Researcher: The target is a SWIM-type domain-containing protein from Aeropyrum.

Target sequence: MRDACLEYLALEPDEVLGHSGRFVRLEPGGGQGVWVYLGESRDYILVEGLYCSCPSMAGSLVKGGWGCKHLRGLKAAVSSGRFRRVSVEPGEVRQVVLEVYSTGLAVTVRRRLSAG

Starting minibinder sequence: QRPRENRRILRRVARRMAEDLGRAVSSERTRRRLEELLHRLDDGPEDDDELDAVVDEILRVLLEVLPKQQ

Modelled complex:
Amino acid sequence: MRDACLEYLALEPDEVLGHSGRFVRLEPGGGQGVWVYLGESRDYILVEGLYCSCPSMAGSLVKGGWGCKHLRGLKAAVSSGRFRRVSVEPGEVRQVVLEVYSTGLAVTVRRRLSAG
Amino acid sequence: QRPRENRRILRRVARRMAEDLGRAVSSERTRRRLEELLHRLDDGPEDDDELDAVVDEILRVLLEVLPKQQ
């Protein structure tokens, strides 16, 4: 049974979000620096400093280069070392990206993290 | 799930990805390539291999081109 207290982290400031453990680095054979953000209801694909697949991305970058909260959070996570790593084959990276765009969830990443 | 549903999903996803990436890439050459791929998606890939090839080219932009923009 999932602890309801974990849901209180859903509304985090940029600094707290970076320490949330929600950022996962995908480590394929190519090592391309692609990340997944694990959200409460939707997951996103990120490229550090450049891109997030979330709906607010375009507006956020136009407003002075802030980026969306997920990009700012990722910067904090990288700086603090508070992120998880998932080893994936190149074909699995393709699958993860397509899962996120099609269903909103990084199913393969989530399954691997829960399997230990 | 079903092959037909997967093809519809892949086409829709590829179109969204190419449109998003066109706004994120800095290279005019890459942007023009993405537009060509969008036209191929709009024309309707003739078979699964053609659809997969278009999807893979768009994914290369996301996974290889964009990260190298610094």

Modeller: All structures and binding changes here are computed predictions, not laboratory measurements.

Researcher: The binder's P67, in helix 3, rests against target V47. Tell me plainly whether P67K is predicted to help or harm binding.

Modeller: It harms predicted binding severely, and the starting design remains the baseline. The mutant has no reliable docked position, so its contacts are unknown. A long, charged lysine may be a poor substitute for a compact ring beside a valine.

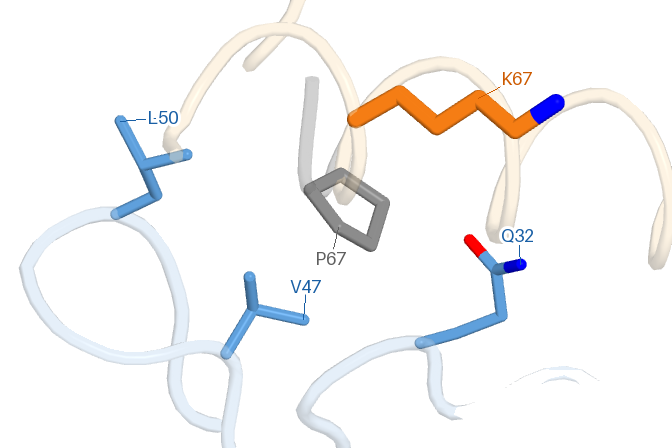
P67K overlaid on the baseline pose near Q32, V47 and L50, with the old side chain gray, the new one orange and target residues blue. These views use one predicted model apiece and draw its polar contacts as dashes; some don't hold up in repeat predictions, and the text doesn't count them.

Researcher: In the same helix, V55 touches target L98 and D56 forms a salt bridge with target R94. Would one anticipate V55Y/D56Y to bind less well than the baseline?

Modeller: Yes, much weaker binding is anticipated, with no trustworthy pose. The pair removes a negative charge and adds two bulky rings, and either could be responsible.

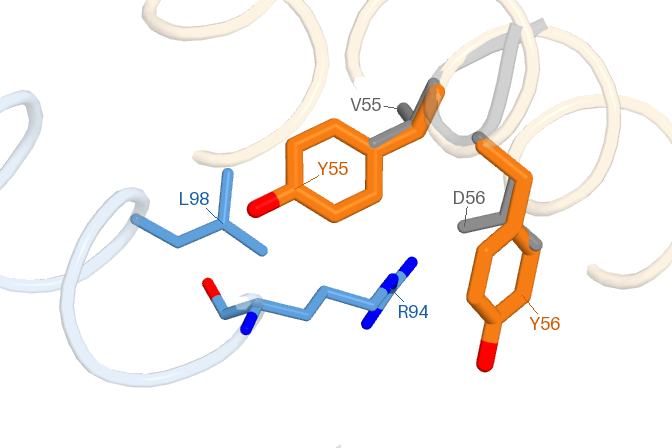
V55Y/D56Y overlaid on the baseline pose near target R94 and L98.

Researcher: Binder L59 lies against target R94 and V97, while E64 has no steady partner. Is L59F/E64A predicted to be deleterious?

Modeller: Yes, strongly, and the docking becomes uncertain. Crowding by phenylalanine is plausible because 59 is the contact position, but the edits aren't separated.

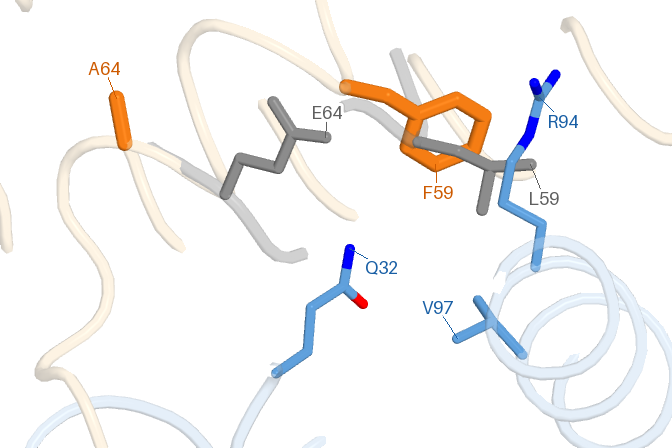
L59F/E64A with target Q32, R94 and V97.

Researcher: Binder L66 nestles against V47, L50 and Y51 on the target's strands. Does L66H help or harm in the prediction?

Modeller: It harms, and no dependable pose emerges. That patch is largely hydrophobic and probably suits leucine better than a polar ring.

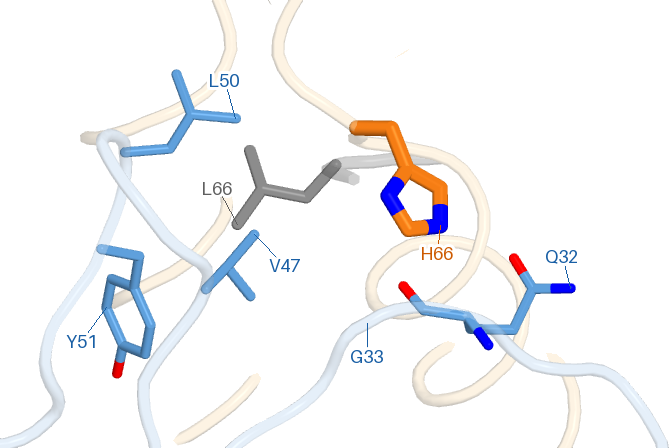
L66H overlaid on the baseline pose near target V47, L50 and Y51.

Researcher: L10K/L66R changes that leucine along with L10, which touches target L98 from the binder's helix 1. Would one expect weaker binding?

Modeller: Yes, weaker binding is expected, and the placement is unresolved. Both edits put positive charges against nonpolar surface, though I can't divide the blame.

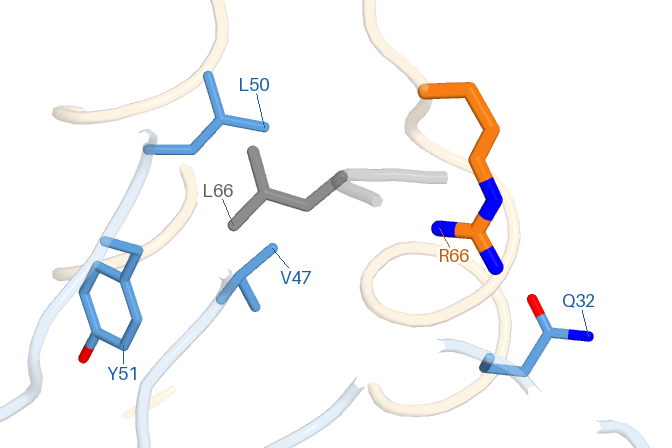
L66R overlaid on the baseline pose near target V47, L50 and Y51.

Researcher: L10M/L66W keeps those two contact positions hydrophobic. Is it deleterious to modelled binding?

Modeller: Yes, severely, again without a credible pose. Hydrophobicity alone seems insufficient. Tryptophan may be too large here, although methionine could also contribute.

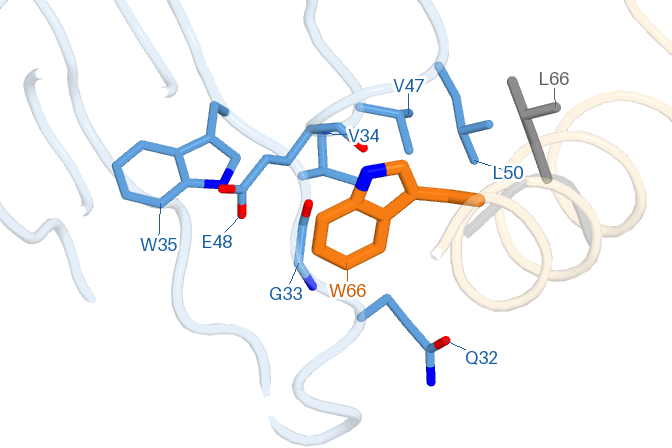
L66W overlaid on the baseline pose near target V34, V47 and L50.

Researcher: Binder L63 touches target V34 in a strand and V93 in a helix. Tell me whether L63W should help or harm.

Modeller: It should harm a great deal. The binder no longer docks convincingly, perhaps because the space by those valines fits leucine's shape but not an indole ring.

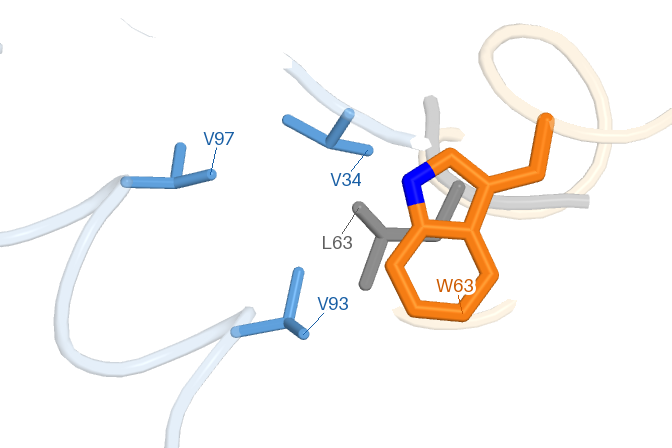
L63W with target V34, V93 and V97.

Researcher: Back at the proline beside target V47, would one anticipate P67F to bind less well?

Modeller: Yes, far weaker binding is anticipated, with no settled pose. A nonpolar replacement fares poorly, as lysine does, so size or proline's backbone constraint may matter more than charge.

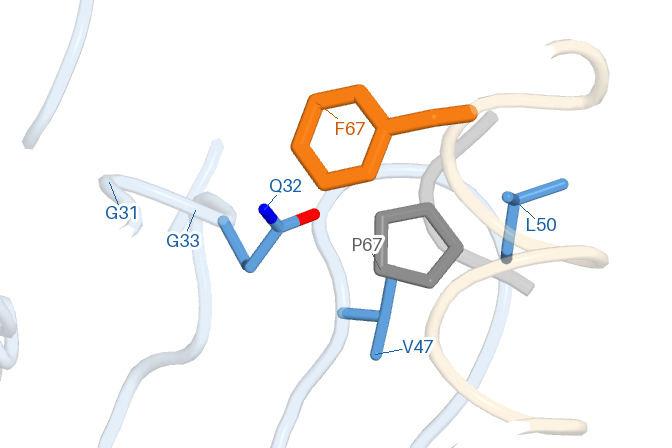
P67F overlaid on the baseline pose near target Q32, V47 and L50.

Researcher: Is L63D, at the leucine touching target V34 and V93, predicted to be deleterious?

Modeller: Yes, very, and its position on the target is uncertain. Burying a carboxylate against valines is costly. Together with tryptophan, this suggests a preference for a medium-sized hydrophobic side chain.

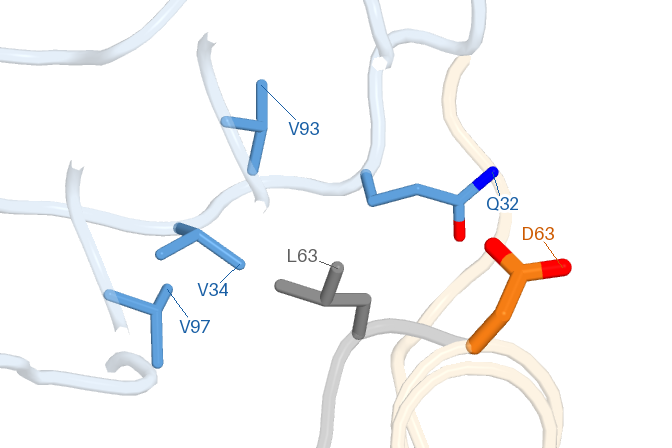
L63D overlaid on the baseline pose near target V34, V93 and V97.

Researcher: P67Y puts tyrosine where proline meets target V47. Does it help or harm predicted binding?

Modeller: It harms greatly and yields no reliable pose. Lysine, phenylalanine and tyrosine are all larger than proline and all free its backbone, so both explanations remain open.

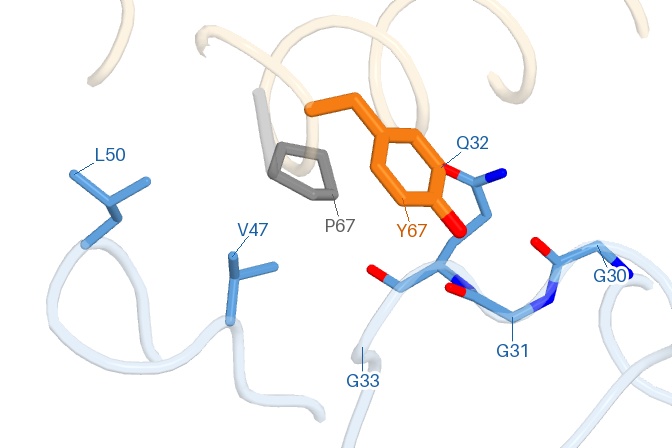
P67Y overlaid on the baseline pose near target Q32, V47 and L50.

Researcher: Binder L62 contacts target Y51 and V97, and L66 covers target V47, L50 and Y51. Would one expect L62I/L66D to bind less well?

Modeller: Yes, weaker binding is expected, and the docking is unclear. Aspartate on a hydrophobic patch is the likelier cause, but isoleucine's branching might also disturb the fit. The starting design is still the baseline.

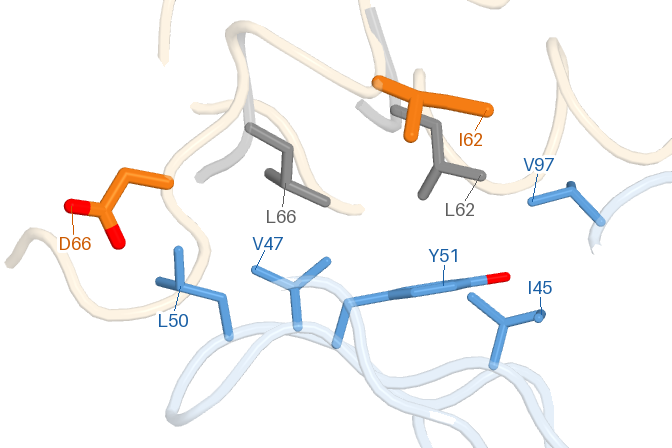
L62I/L66D overlaid on the baseline pose near target V47, L50, Y51 and V97.

Researcher: In the binder's helix 1, V13 sits against target Y101 and S102. Is V13A deleterious?

Modeller: No, it is predicted to be advantageous, and this mutant becomes the baseline. Alanine touches the same residues, so the contacts don't explain the gain. It may let the helices sit closer, and it generally favors helix formation more than valine does.

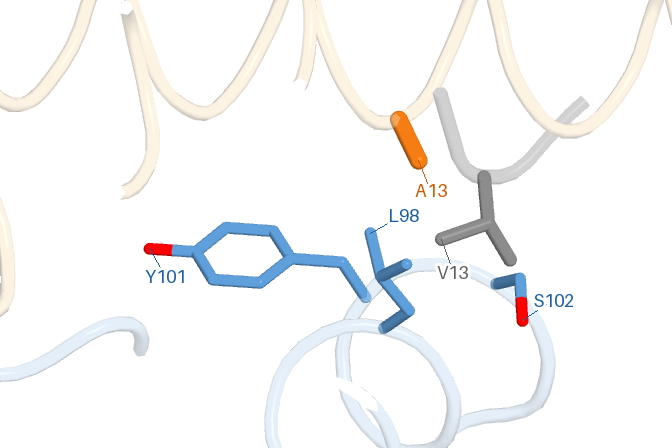
V13A with target L98, Y101 and S102.

Researcher: E28, in the binder's helix 2, makes no lasting contact with the target. Tell me plainly whether E28P helps or harms.

Modeller: It harms predicted binding, so the baseline keeps glutamate. Proline makes no lasting contact either. The effect is presumably indirect, since proline lacks a backbone NH and can distort a helix.

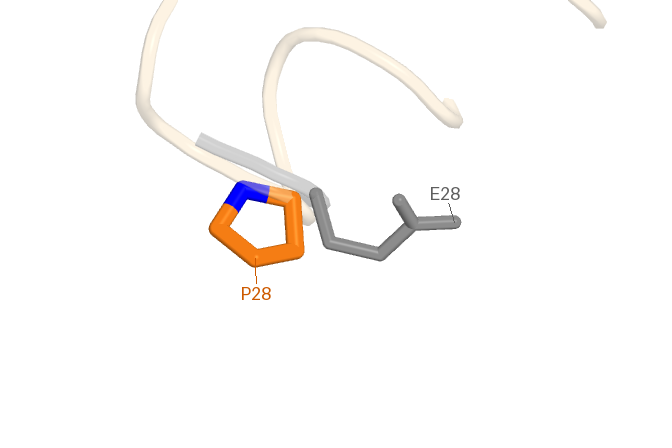
E28P, with no target residue close enough to be drawn.

Researcher: Binder D20 touches target Y51 and hydrogen-bonds to it. Would one anticipate D20H to bind less well than the baseline?

Modeller: No, one would anticipate much better binding, and D20H is carried forward. Histidine keeps both interactions with Y51. It also reaches a target loop, lying against S53 and M57 and hydrogen-bonding to the backbone of S53 and C54. A ring that offers both a flat surface and polar nitrogens probably suits this mixed site.

Elsewhere, binder L21 and A24 now touch Y51, and R16 gains a hydrogen bond to the backbone of target Y101. Binder L66 and P67 lose contact with target V47.

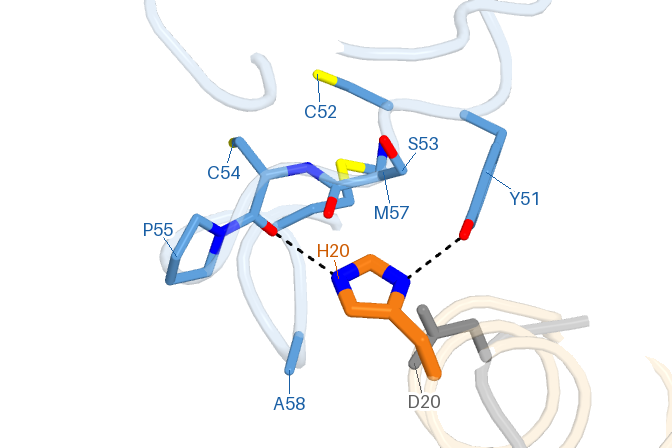
D20H with target Y51, S53, C54 and M57.

Researcher: Binder L10 touches target L98, and M17 touches target Y101. Is L10N/M17F deleterious to modelled binding?

Modeller: No, it is advantageous in the model, and both edits join the baseline. N10 still meets L98, while F17 contacts target V97 as well as Y101. An aromatic ring plausibly fills that hydrophobic surface better, but neither edit is tested alone.

The surrounding contacts shift too. Binder A13 gains target L98, H20 gains Y101, and D52 settles against R94. Binder L59 and L62 leave target V97, and L66 leaves Y51.

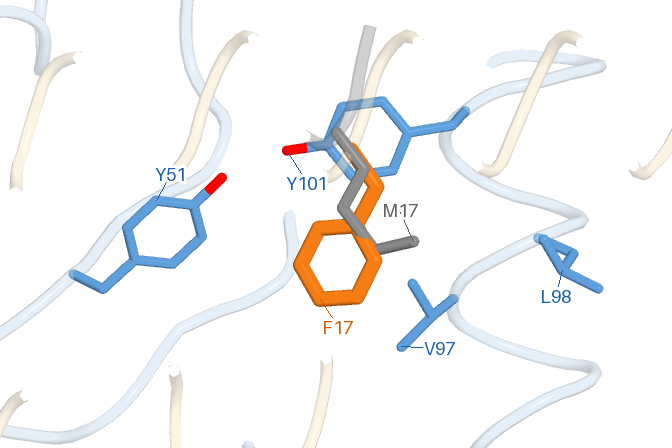
M17F with target Y51, V97, L98 and Y101.

Researcher: Binder A24 touches target Y51, and D52 lies against target R94 in a salt bridge. Does A24L/D52N help or harm?

Modeller: Neither, really, in the prediction, so the baseline stands. L24 adds contact with target M57, and N52 stays against R94 with a hydrogen bond replacing the salt bridge. H20 loses its bond to the backbone of target S53. Gains and losses may cancel.

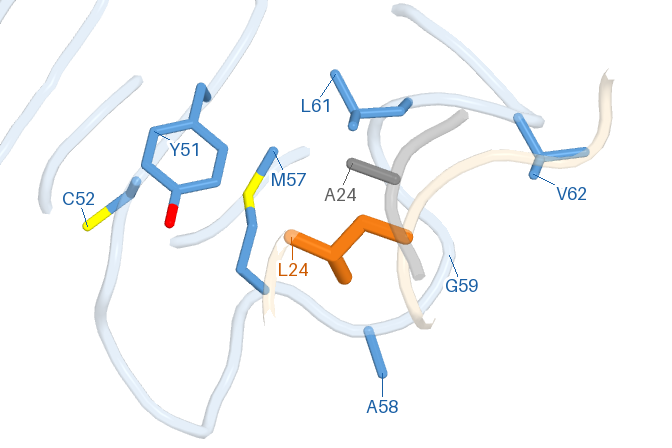
A24L with target Y51, M57 and A58.

Researcher: Would one expect D52N alone, at that salt bridge with target R94, to bind less well?

Modeller: No, comparable binding is expected, and the edit isn't kept. Asparagine still touches R94 and hydrogen-bonds to it. The charge at 52 seems dispensable, perhaps because binder D56 also pairs with that arginine.

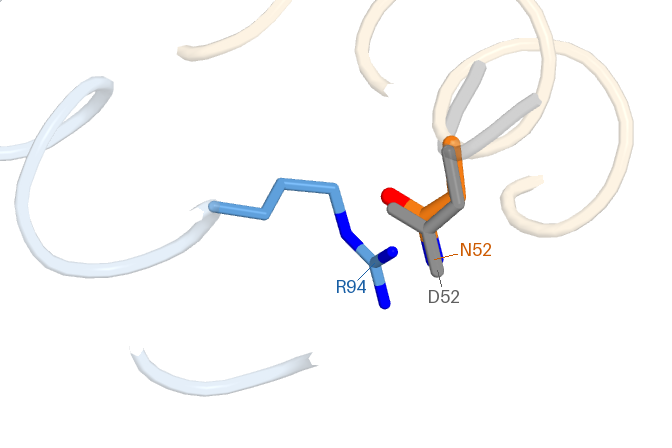
D52N with target R94.

Researcher: And is A24L alone, replacing the alanine against target Y51, deleterious?

Modeller: No, it is predicted to be neutral, so alanine stays. Leucine keeps Y51 and reaches target M57 and A58, but H20 again loses its bond to the S53 backbone. The extra packing may come at the expense of the histidine's fit.

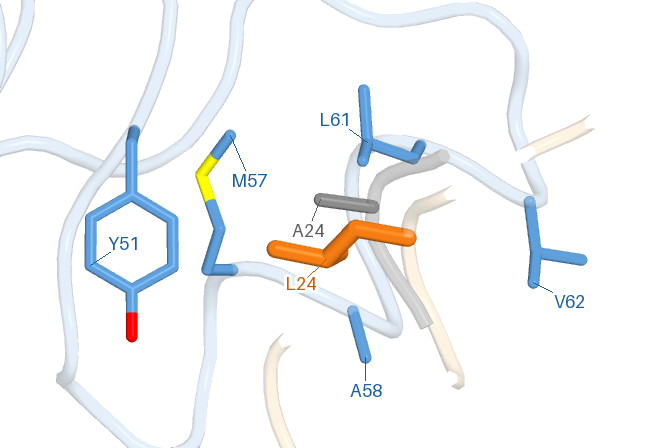
A24L with target Y51, M57 and A58.

Researcher: Binder V55 now lies against target R94 and L98. Tell me whether V55T should help or harm.

Modeller: Neither, really: predicted binding is about the same, and the baseline is unchanged. Threonine keeps both contacts, probably because its shape is so close to valine's.

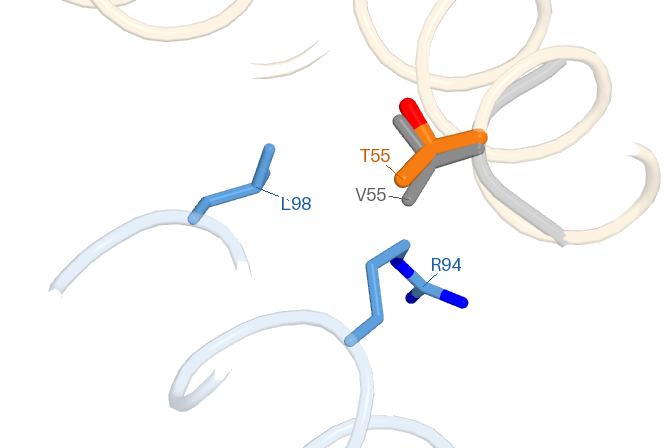
V55T with target R94 and L98.

Researcher: Which design comes out best overall?

Modeller: The one carrying L10N/V13A/M17F/D20H, all in helix 1. It is predicted to bind far better than the starting design, and its interface is modelled with confidence.

Its sequence is: QRPRENRRINRRAARRFAEHLGRAVSSERTRRRLEELLHRLDDGPEDDDELDAVVDEILRVLLEVLPKQQ

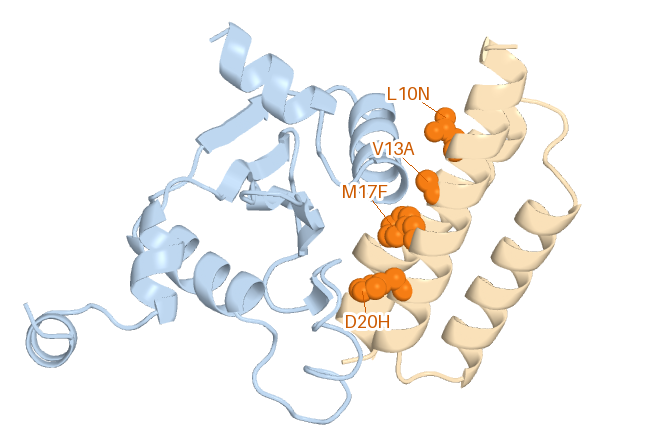
The final complex, with the target pale blue, the binder pale orange and side chains that differ from the start as orange spheres.

Researcher: What does this target want from a binder?

Modeller: The predictions favor a helix 1 that fits closely from target L98 and Y101 across to Y51. Histidine at binder position 20 gives the largest gain, combining ring packing with hydrogen bonds to Y51 and the loop backbone. Small alanine is favored at 13. Phenylalanine at 17, against target V97 and Y101, is favored together with asparagine at 10. Binder R16 adds a bond to the Y101 backbone, and L21 and A24 flank Y51.

On helix 3, the predictions favor keeping D56 opposite target R94, leucines at 59, 62 and 63, and proline at 67, though the evidence for 56, 59 and 62 comes from paired edits. Position 52 accepts aspartate or asparagine, and 55 accepts valine or threonine. L66 has no steady contact in the final model, but every mutant replacing it in the starting design fares worse.

Judging from those starting-design mutants, avoid large aromatics on helix 3's contact face and charges at 63, 66 or 67. The predictions also disfavor proline at 28 in helix 2, and give no reward for extra bulk at 24.